# Fitting a nanobody to an archaeal Sm-like protein

The surface in play on this target, a putative snRNP Sm-like protein from Archaea, is a stretch of β-strands with neighbouring loops and a little helix. It mixes hydrophobic side chains with polar and charged ones.

Target sequence: MSGQQNVQRPLDALGKATNSPVLIKLKGDREFRGILTSFDLHMNLVLNDAEELKDGQVERRLGTVLIRGDNIVYISP

Starting binder, a 124-residue nanobody (VHH): QVQLQESGGGLVQAGGSLRLSCTVSGRISSDYAMGWFRQAAGKGREFVAAMAWSGSPAYHTDSVKGRFTISKDSAKNTMYLQMNSLKPEDTAVYYCAHLQWDGNYLVLDDLDNWGQGTQVTVSS

Here is the predicted structure of the unmutated complex.
Amino acid sequence: MSGQQNVQRPLDALGKATNSPVLIKLKGDREFRGILTSFDLHMNLVLNDAEELKDGQVERRLGTVLIRGDNIVYISP
Amino acid sequence: QVQLQESGGGLVQAGGSLRLSCTVSGRISSDYAMGWFRQAAGKGREFVAAMAWSGSPAYHTDSVKGRFTISKDSAKNTMYLQMNSLKPEDTAVYYCAHLQWDGNYLVLDDLDNWGQGTQVTVSS
């Protein structure tokens, strides 16, 4: 490693979460969970077995979804 | 009910270009998007690109980014996939599909309709 800093880049963190469950928070208090299968440089995400949550409860089962990166508040691996 | 018809496939040498068309007939609403998927022999169907019918955004899978461009002509109810710098790995049957869209995300599994597909074959 160069220097004293070993900062994990956001895309590297997403790479480690690929094929694993994630929890996604979107703007407007919308939550999703699913298996992260792919992403791009703009943080657009593809999830399998995706579910939309409301108040911690499954509101809808969505299957495979593409989520726009510009709507993401956070991603919890 | 929405009907989809693909065209523009064919045989092309590596490095060449093709433009696929998907003509949509039936009722169209702002609550949908259109997408391209492909299926190579012996493999599952793979997402290629999608765009919301009401405007941008367009999304492309990493393996085609920079080479393929999805676009539309709203006056003709037609979606296009411009494929440049084609590789043998792009050989597949290409399908267009009607996708659910709520403005913030696209549902890729729960498709209303698929076209019959158009074969793209890229020779080395």

Numbering runs sequentially along each chain and follows no antibody scheme. Every structure and outcome here comes from computer prediction, and none has been checked by experiment. Each step mutates the binder and compares the result with the running best, initially the starting nanobody, which the model cannot place on the target with confidence.

## Step 1: Tyr105→Phe

Q: Tyr105 lies in the binder's CDR3 loop, with no reliable contacts yet. Does removing its hydroxyl with Tyr105→Phe matter?

A: The mutation is predicted to be tolerated, ranking about level, and is not kept. Placement remains uncertain, so there are no contacts to interpret.

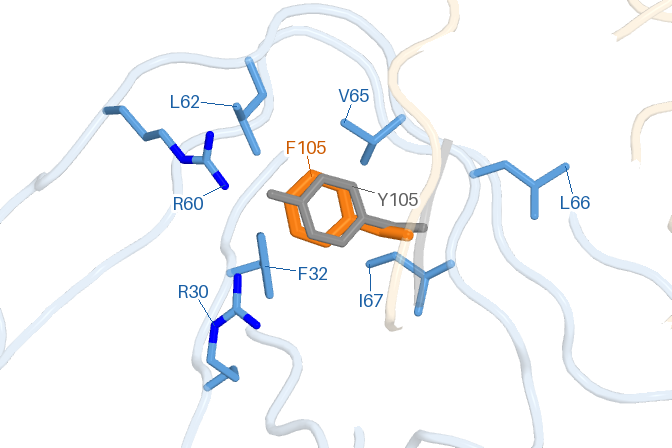
Tyr105→Phe near target Phe32, Leu62 and Val65, with the old side chain gray, the new one orange and target residues blue. The close-ups each come from a single predicted structure, whose polar contacts are dashed; only those that persist from model to model count as bonds in the text.

## Step 2: Tyr59→Gly and Tyr105→Ser

Q: Neither Tyr59 in CDR2 nor Tyr105 has a known partner. What follows from shrinking both with Tyr59→Gly and Tyr105→Ser?

A: The pair scores below the start and is dropped. No dependable pose appears. Losing aromatic surface may be the cost, but either mutation could be responsible.

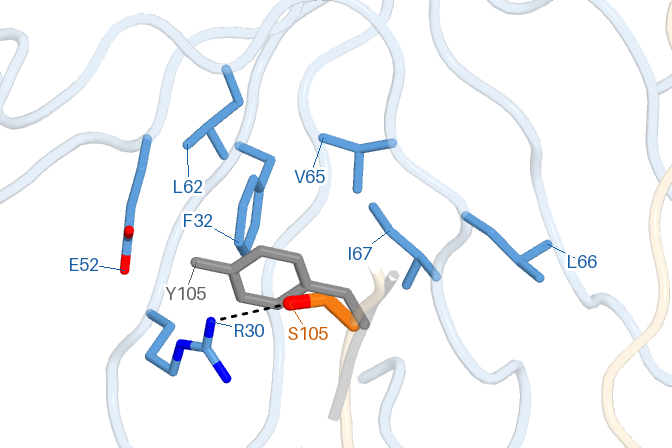
Tyr105→Ser with target Phe32, Leu62 and Val65.

## Step 3: Tyr59→Arg and Tyr105→Arg

Q: What if the same unplaced tyrosines become long and positive, through Tyr59→Arg and Tyr105→Arg?

A: This variant also ranks lower and is set aside. Its pose is unresolved, though the result hints that length cannot replace a ring at one or both sites.

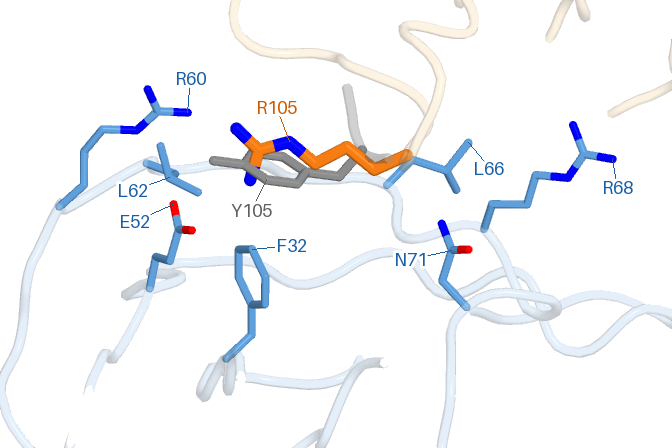
Tyr105→Arg with target Phe32, Glu52 and Arg60.

## Step 4: Ala52→Trp

Q: Ala52 in CDR2 has no established contact. How does the much bulkier Ala52→Trp fare?

A: It outperforms the start in silico and becomes the running best. The complex now has a confident pose, with Trp52 against target Leu66 and Arg68. The broad ring probably anchors the loop by covering both the leucine and the arginine's long side chain.

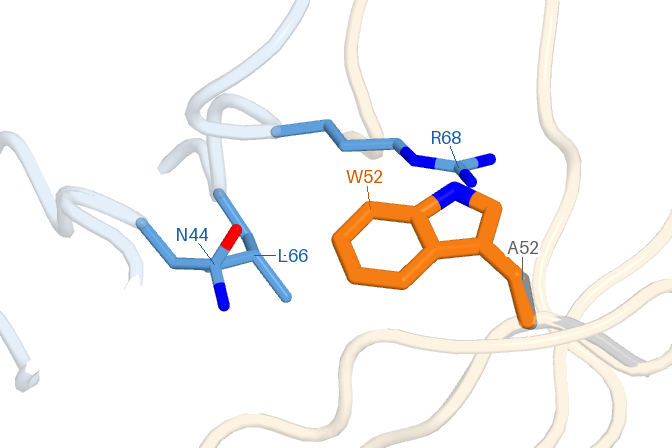
Ala52→Trp with target Asn44, Leu66 and Arg68, the old binder overlaid on the new pose.

## Step 5: Asp109→Glu

Q: Asp109 in CDR3 rests on target Thr64 and hydrogen-bonds to its side chain and backbone. What does lengthening it with Asp109→Glu do?

A: The ranking is essentially unchanged, so Asp109 stays. Glu109 keeps those bonds and also reaches target Gly63. Target Arg60 gains a salt bridge with binder Asp110 but loses a hydrogen bond with binder Tyr105, possibly an even trade.

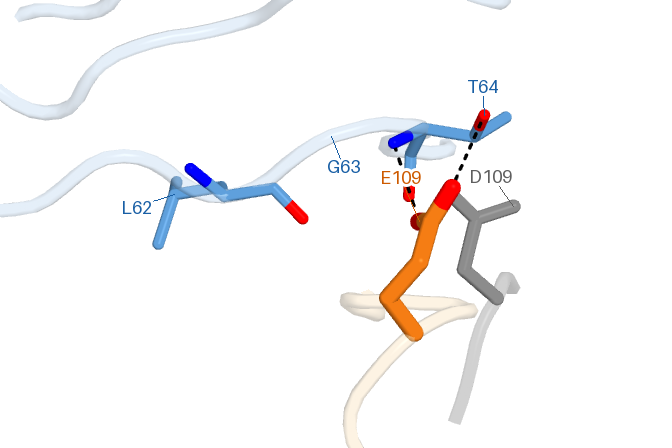
Asp109→Glu with target Leu62, Gly63 and Thr64.

## Step 6: Pro57→Leu and Val107→Leu

Q: Pro57 in CDR2 leans on target His42, while Val107 in CDR3 only grazes target Leu62, Thr64 and Val65. What comes of Pro57→Leu with Val107→Leu?

A: Together they are predicted to be advantageous, and both carry forward. Leu57 touches target Arg68 as well as His42, while Leu107 remains peripheral. The added reach at 57 may help, but neither mutation is tested alone.

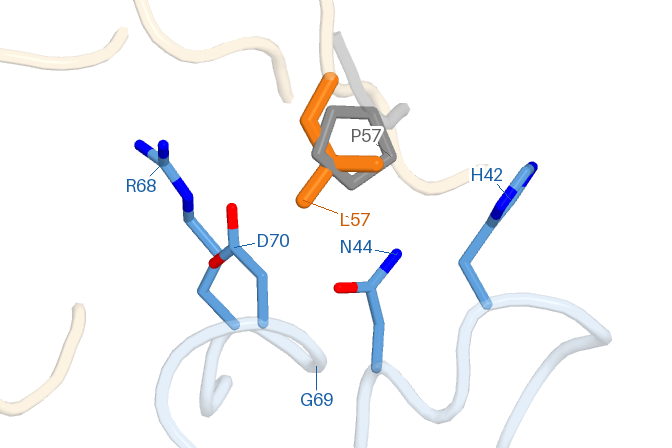
Pro57→Leu with target His42, Asn44 and Arg68.

## Step 7: Leu107→Ser

Q: Leu107 merely brushes target Leu62, Thr64 and Val65. Does the small, polar Leu107→Ser make a difference?

A: It underperforms in silico, and leucine stays. Ser107 brushes the same residues, but binder Tyr59 loses its packing on target Asn44, and binder Leu108 its packing on target Val65. A hydrophobic residue at 107 may help hold its neighbours in position.

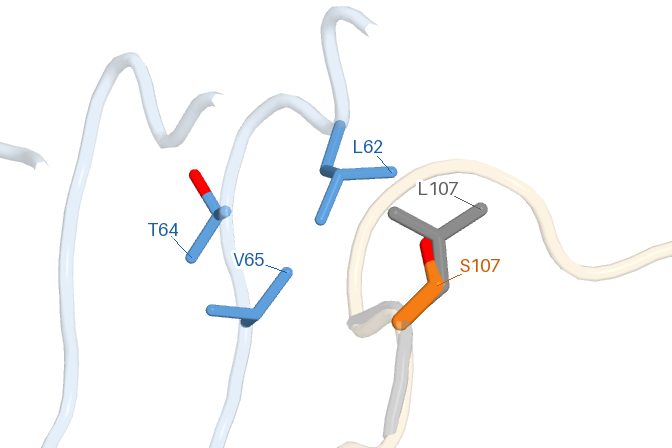
Leu107→Ser with target Leu62, Thr64 and Val65.

## Step 8: Leu57→Thr and Asp109→His

Q: Leu57 contacts target His42 and Arg68, and Asp109 hydrogen-bonds to target Thr64. How do Leu57→Thr and Asp109→His perform together?

A: They score far below the running best and are discarded. The model can no longer place the binder reliably. Histidine may fail to reproduce the acid's hydrogen bonds, though the shorter residue at 57 could also be to blame.

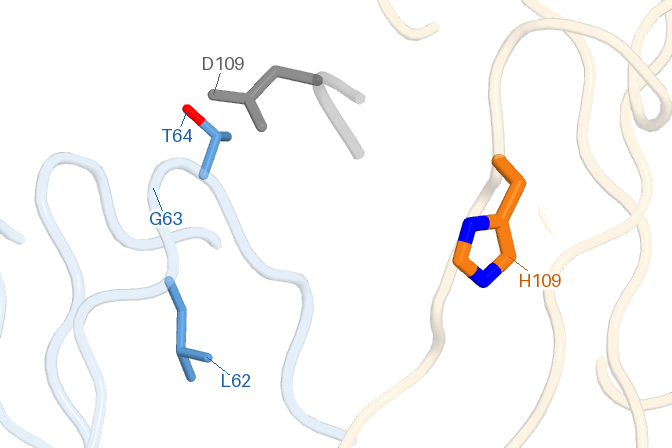
Asp109→His with target Gly63 and Thr64, the variant overlaid on the earlier pose.

## Step 9: Tyr105→Trp, Leu106→Ile and Asp109→Arg

Q: Tyr105 sits against target Phe32, Leu62 and Val65. Leu106 packs against target Leu66 and pairs with its backbone, and Asp109 bonds to target Thr64. What happens with Tyr105→Trp, Leu106→Ile and Asp109→Arg?

A: The trio is predicted to be severely damaging and is not kept. The pose dissolves. A larger ring, a shifted branch and a reversed charge arrive together, so their effects cannot be separated.

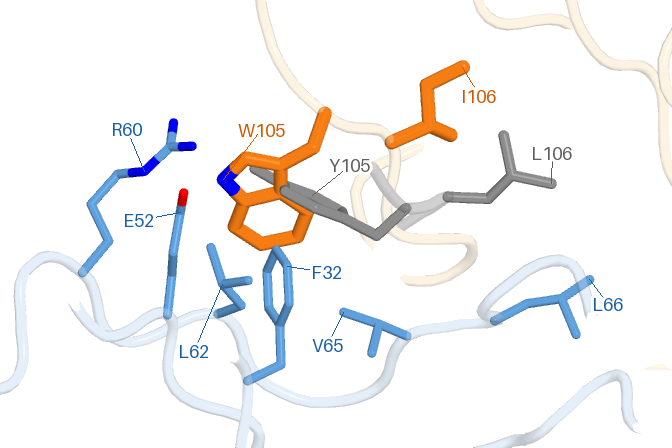
Tyr105→Trp and Leu106→Ile with target Phe32, Leu62, Val65 and Leu66, the variant overlaid on the earlier pose.

## Step 10: Leu106→Arg

Q: Leu106 meets target Leu66 through both packing and a backbone hydrogen bond. What is the effect of Leu106→Arg alone?

A: It is predicted to weaken binding sharply, so Leu106 remains. No trustworthy pose survives. Arginine offers the same backbone groups, so the likely trouble is a long, charged side chain beside a hydrophobic partner.

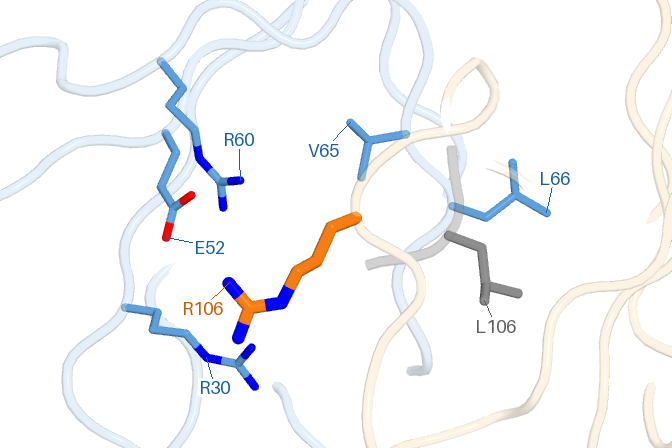
Leu106→Arg with target Arg30, Val65 and Leu66.

## Step 11: Tyr105→Ser

Q: Tyr105 covers target Phe32, Leu62 and Val65. How does Tyr105→Ser fare by itself in the running best?

A: It ranks far lower and is rejected. The binder's placement becomes uncertain. Serine is probably too small and polar to cover this hydrophobic patch, which may also account for part of the loss in step 2.

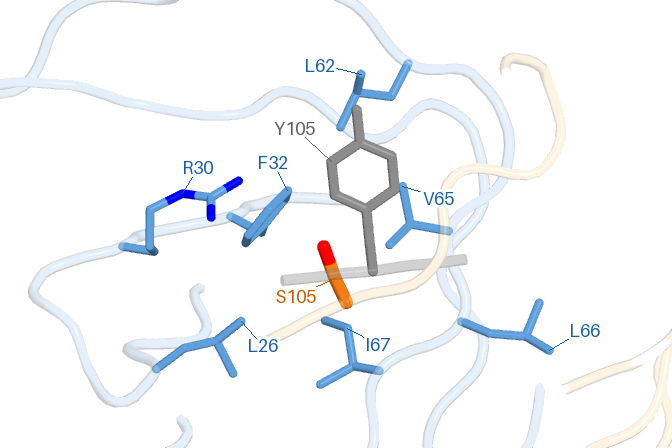
Tyr105→Ser with target Phe32, Leu62 and Val65.

## Step 12: Leu57→Glu

Q: Leu57 lies against target His42 and Arg68. What does introducing an acid with Leu57→Glu do?

A: The variant scores above the running best and replaces it. Glu57 still packs against target Arg68 and adds a hydrogen bond to target Asn44. That bond, and perhaps the arginine's positive charge, seem to outweigh the like charge of nearby target Asp40.

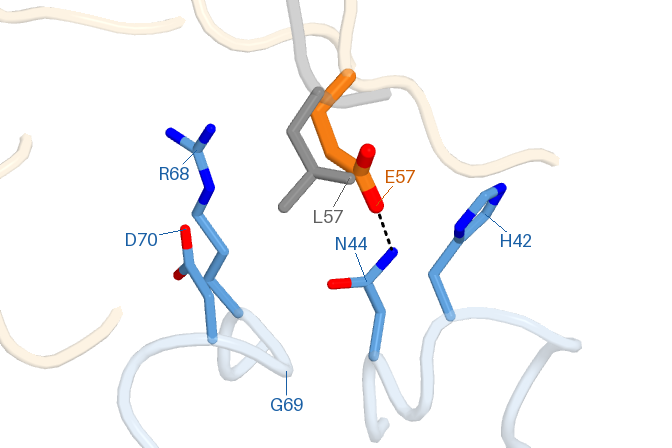
Leu57→Glu with target His42, Asn44 and Arg68.

## Step 13: Leu107→Phe and Leu108→Phe

Q: Leu107 now touches target Leu62. Leu108, also in CDR3, pairs with the backbone of target Thr64 and packs along Thr64, Val65 and Leu66. What results from Leu107→Phe with Leu108→Phe?

A: The pair underperforms badly in silico and is dropped. The model finds no settled pose. One or both rings may be too bulky for the loop to lie against the target strand.

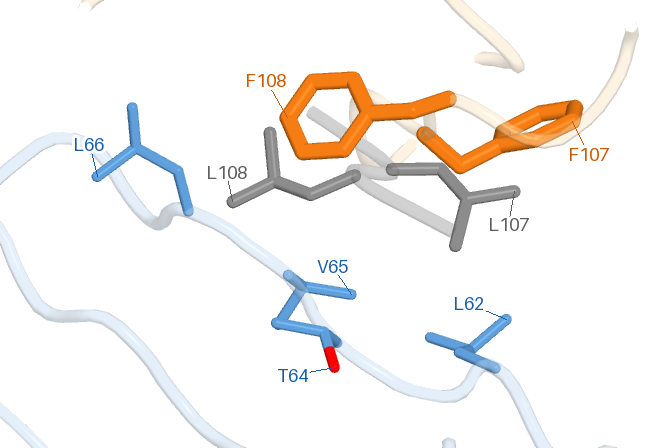
Leu107→Phe and Leu108→Phe with target Leu62, Thr64, Val65 and Leu66, the variant overlaid on the earlier pose.

## Step 14: Tyr105→Gly and Leu108→Val

Q: Tyr105 covers the patch around target Phe32, and Leu108 spans target Thr64 to Leu66. How does trimming both with Tyr105→Gly and Leu108→Val turn out?

A: It is predicted to be strongly damaging, and neither mutation stays. The pose is lost. Given step 11, removing the ring could be sufficient, so this says little about valine at 108.

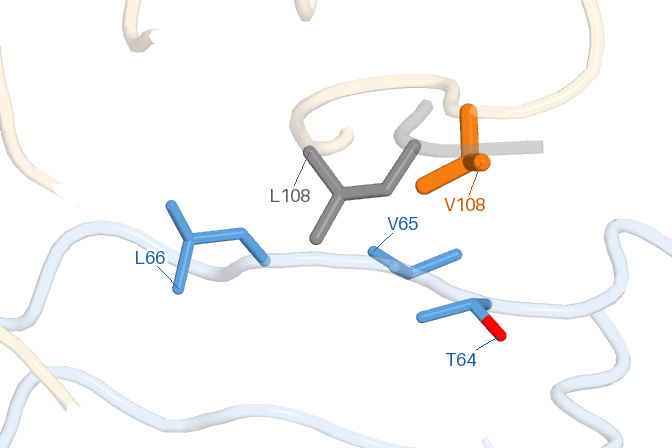
Leu108→Val with target Thr64, Val65 and Leu66.

## Step 15: Glu57→His and Leu108→Val

Q: Glu57 bonds to target Asn44 and touches target Arg68, while Leu108 lines the strand at target Thr64. What about Glu57→His with Leu108→Val?

A: The design ranks far below the running best, which stands. Again the binder cannot be placed. Val108 appears in both this loss and the previous one, making its shorter reach a suspect, but removing the acid at 57 could matter too.

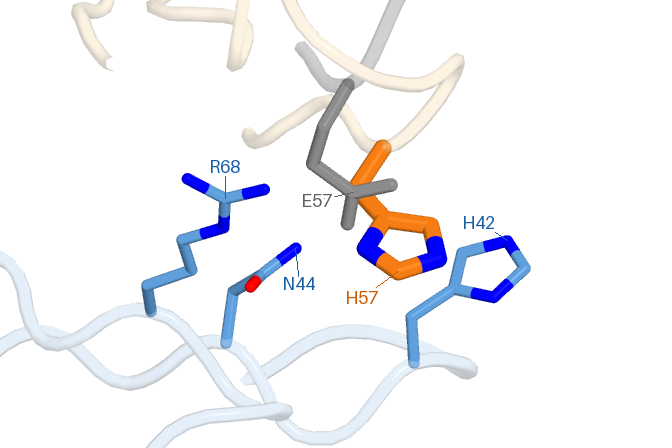
Glu57→His with target His42, Asn44 and Arg68.

## Step 16: Gly55→Asp, Leu106→Val and Asp109→Glu

Q: Gly55 in CDR2 has no consistent partner, Leu106 meets target Leu66, and Asp109 bonds to target Thr64. What do Gly55→Asp, Leu106→Val and Asp109→Glu do together?

A: They are predicted to strengthen binding, and all enter the running best. Asp55 forms a salt bridge with target Arg68. Val106 keeps the backbone bond with less packing, and Glu109 touches target Gly63 and bonds to Thr64, though no longer to its backbone. Binder Trp52 also reaches target Asn44, and binder Glu57 bonds to target His42. The salt bridge is a plausible driver, since Glu109 alone changed little earlier, but it is not isolated.

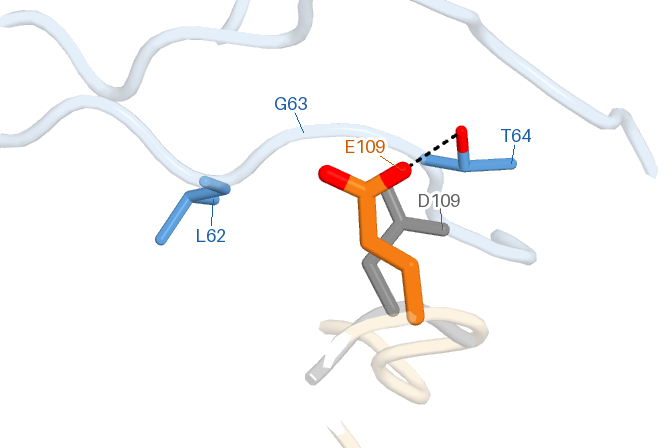
Asp109→Glu with target Leu62, Gly63 and Thr64.

## Step 17: Ala33→Val and Asn104→Leu

Q: Ala33 in CDR1 makes no lasting target contact, while Asn104 in CDR3 touches target Leu26, Arg30 and Phe32. What is the effect of Ala33→Val with Asn104→Leu?

A: The pair ranks higher and becomes the running best. Val33 still has no steady partner, and Leu104 rests on target Leu26 and Arg30. Binder Leu107 regains contact with target Leu62, while binder Trp52 leaves target Asn44. Leucine may suit its hydrophobic neighbour better than asparagine does, but an indirect effect of Val33 is also possible.

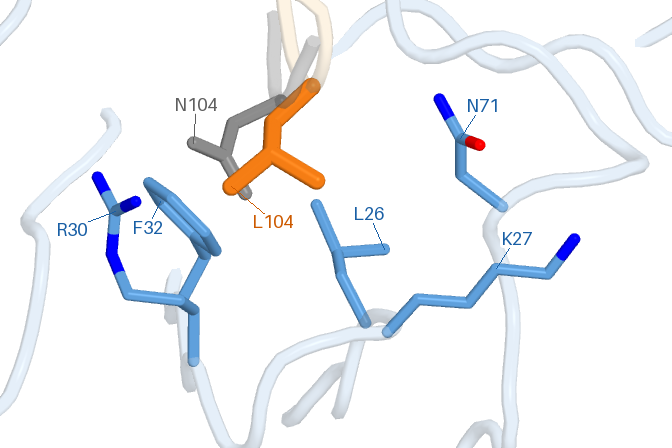
Asn104→Leu with target Leu26, Arg30 and Phe32.

## What this target wants from a binder

The best design overall comes from step 17. It ranks far above the start and has a confident predicted interface.

Final sequence: QVQLQESGGGLVQAGGSLRLSCTVSGRISSDYVMGWFRQAAGKGREFVAAMWWSDSEAYHTDSVKGRFTISKDSAKNTMYLQMNSLKPEDTAVYYCAHLQWDGLYVLLEDLDNWGQGTQVTVSS

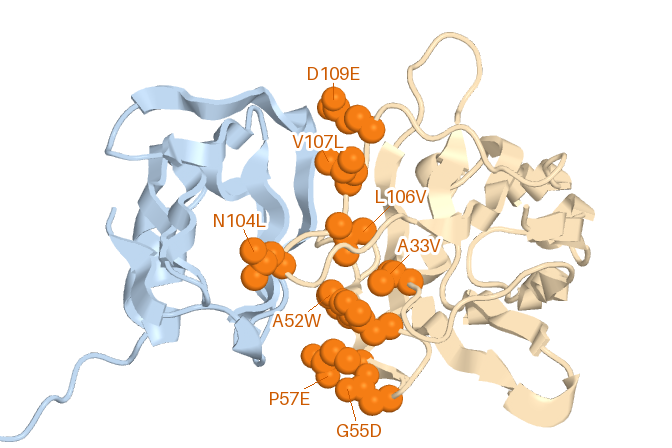
The whole final complex, with the target pale blue, the binder pale orange and side chains that differ from the start as orange spheres.

The predictions favor a CDR3 that runs along the target strand, with backbone bonds from binder Val106 to target Leu66 and from binder Leu108 to target Thr64. They favor an aromatic ring at binder 105 over target Phe32, Leu62 and Val65, and moderately sized aliphatic side chains at 104 and 106 to 108. Either acid at 109 can bond to target Thr64.

In CDR2, they favor tryptophan at 52 against target Leu66 and Arg68, with acids at 55 and 57 engaging target Arg68, His42 and Asn44. Binder Tyr59 adds broad packing and hydrogen bonds around target Ser38 and Phe39, although it is never varied alone.

The clearest things to avoid are serine at binder 105 or 107 and arginine at 106. Phenylalanine at 107 and 108, valine at 108, threonine or histidine at 57, and histidine or arginine at 109 also look risky, but they score poorly only in combinations, where individual blame is uncertain.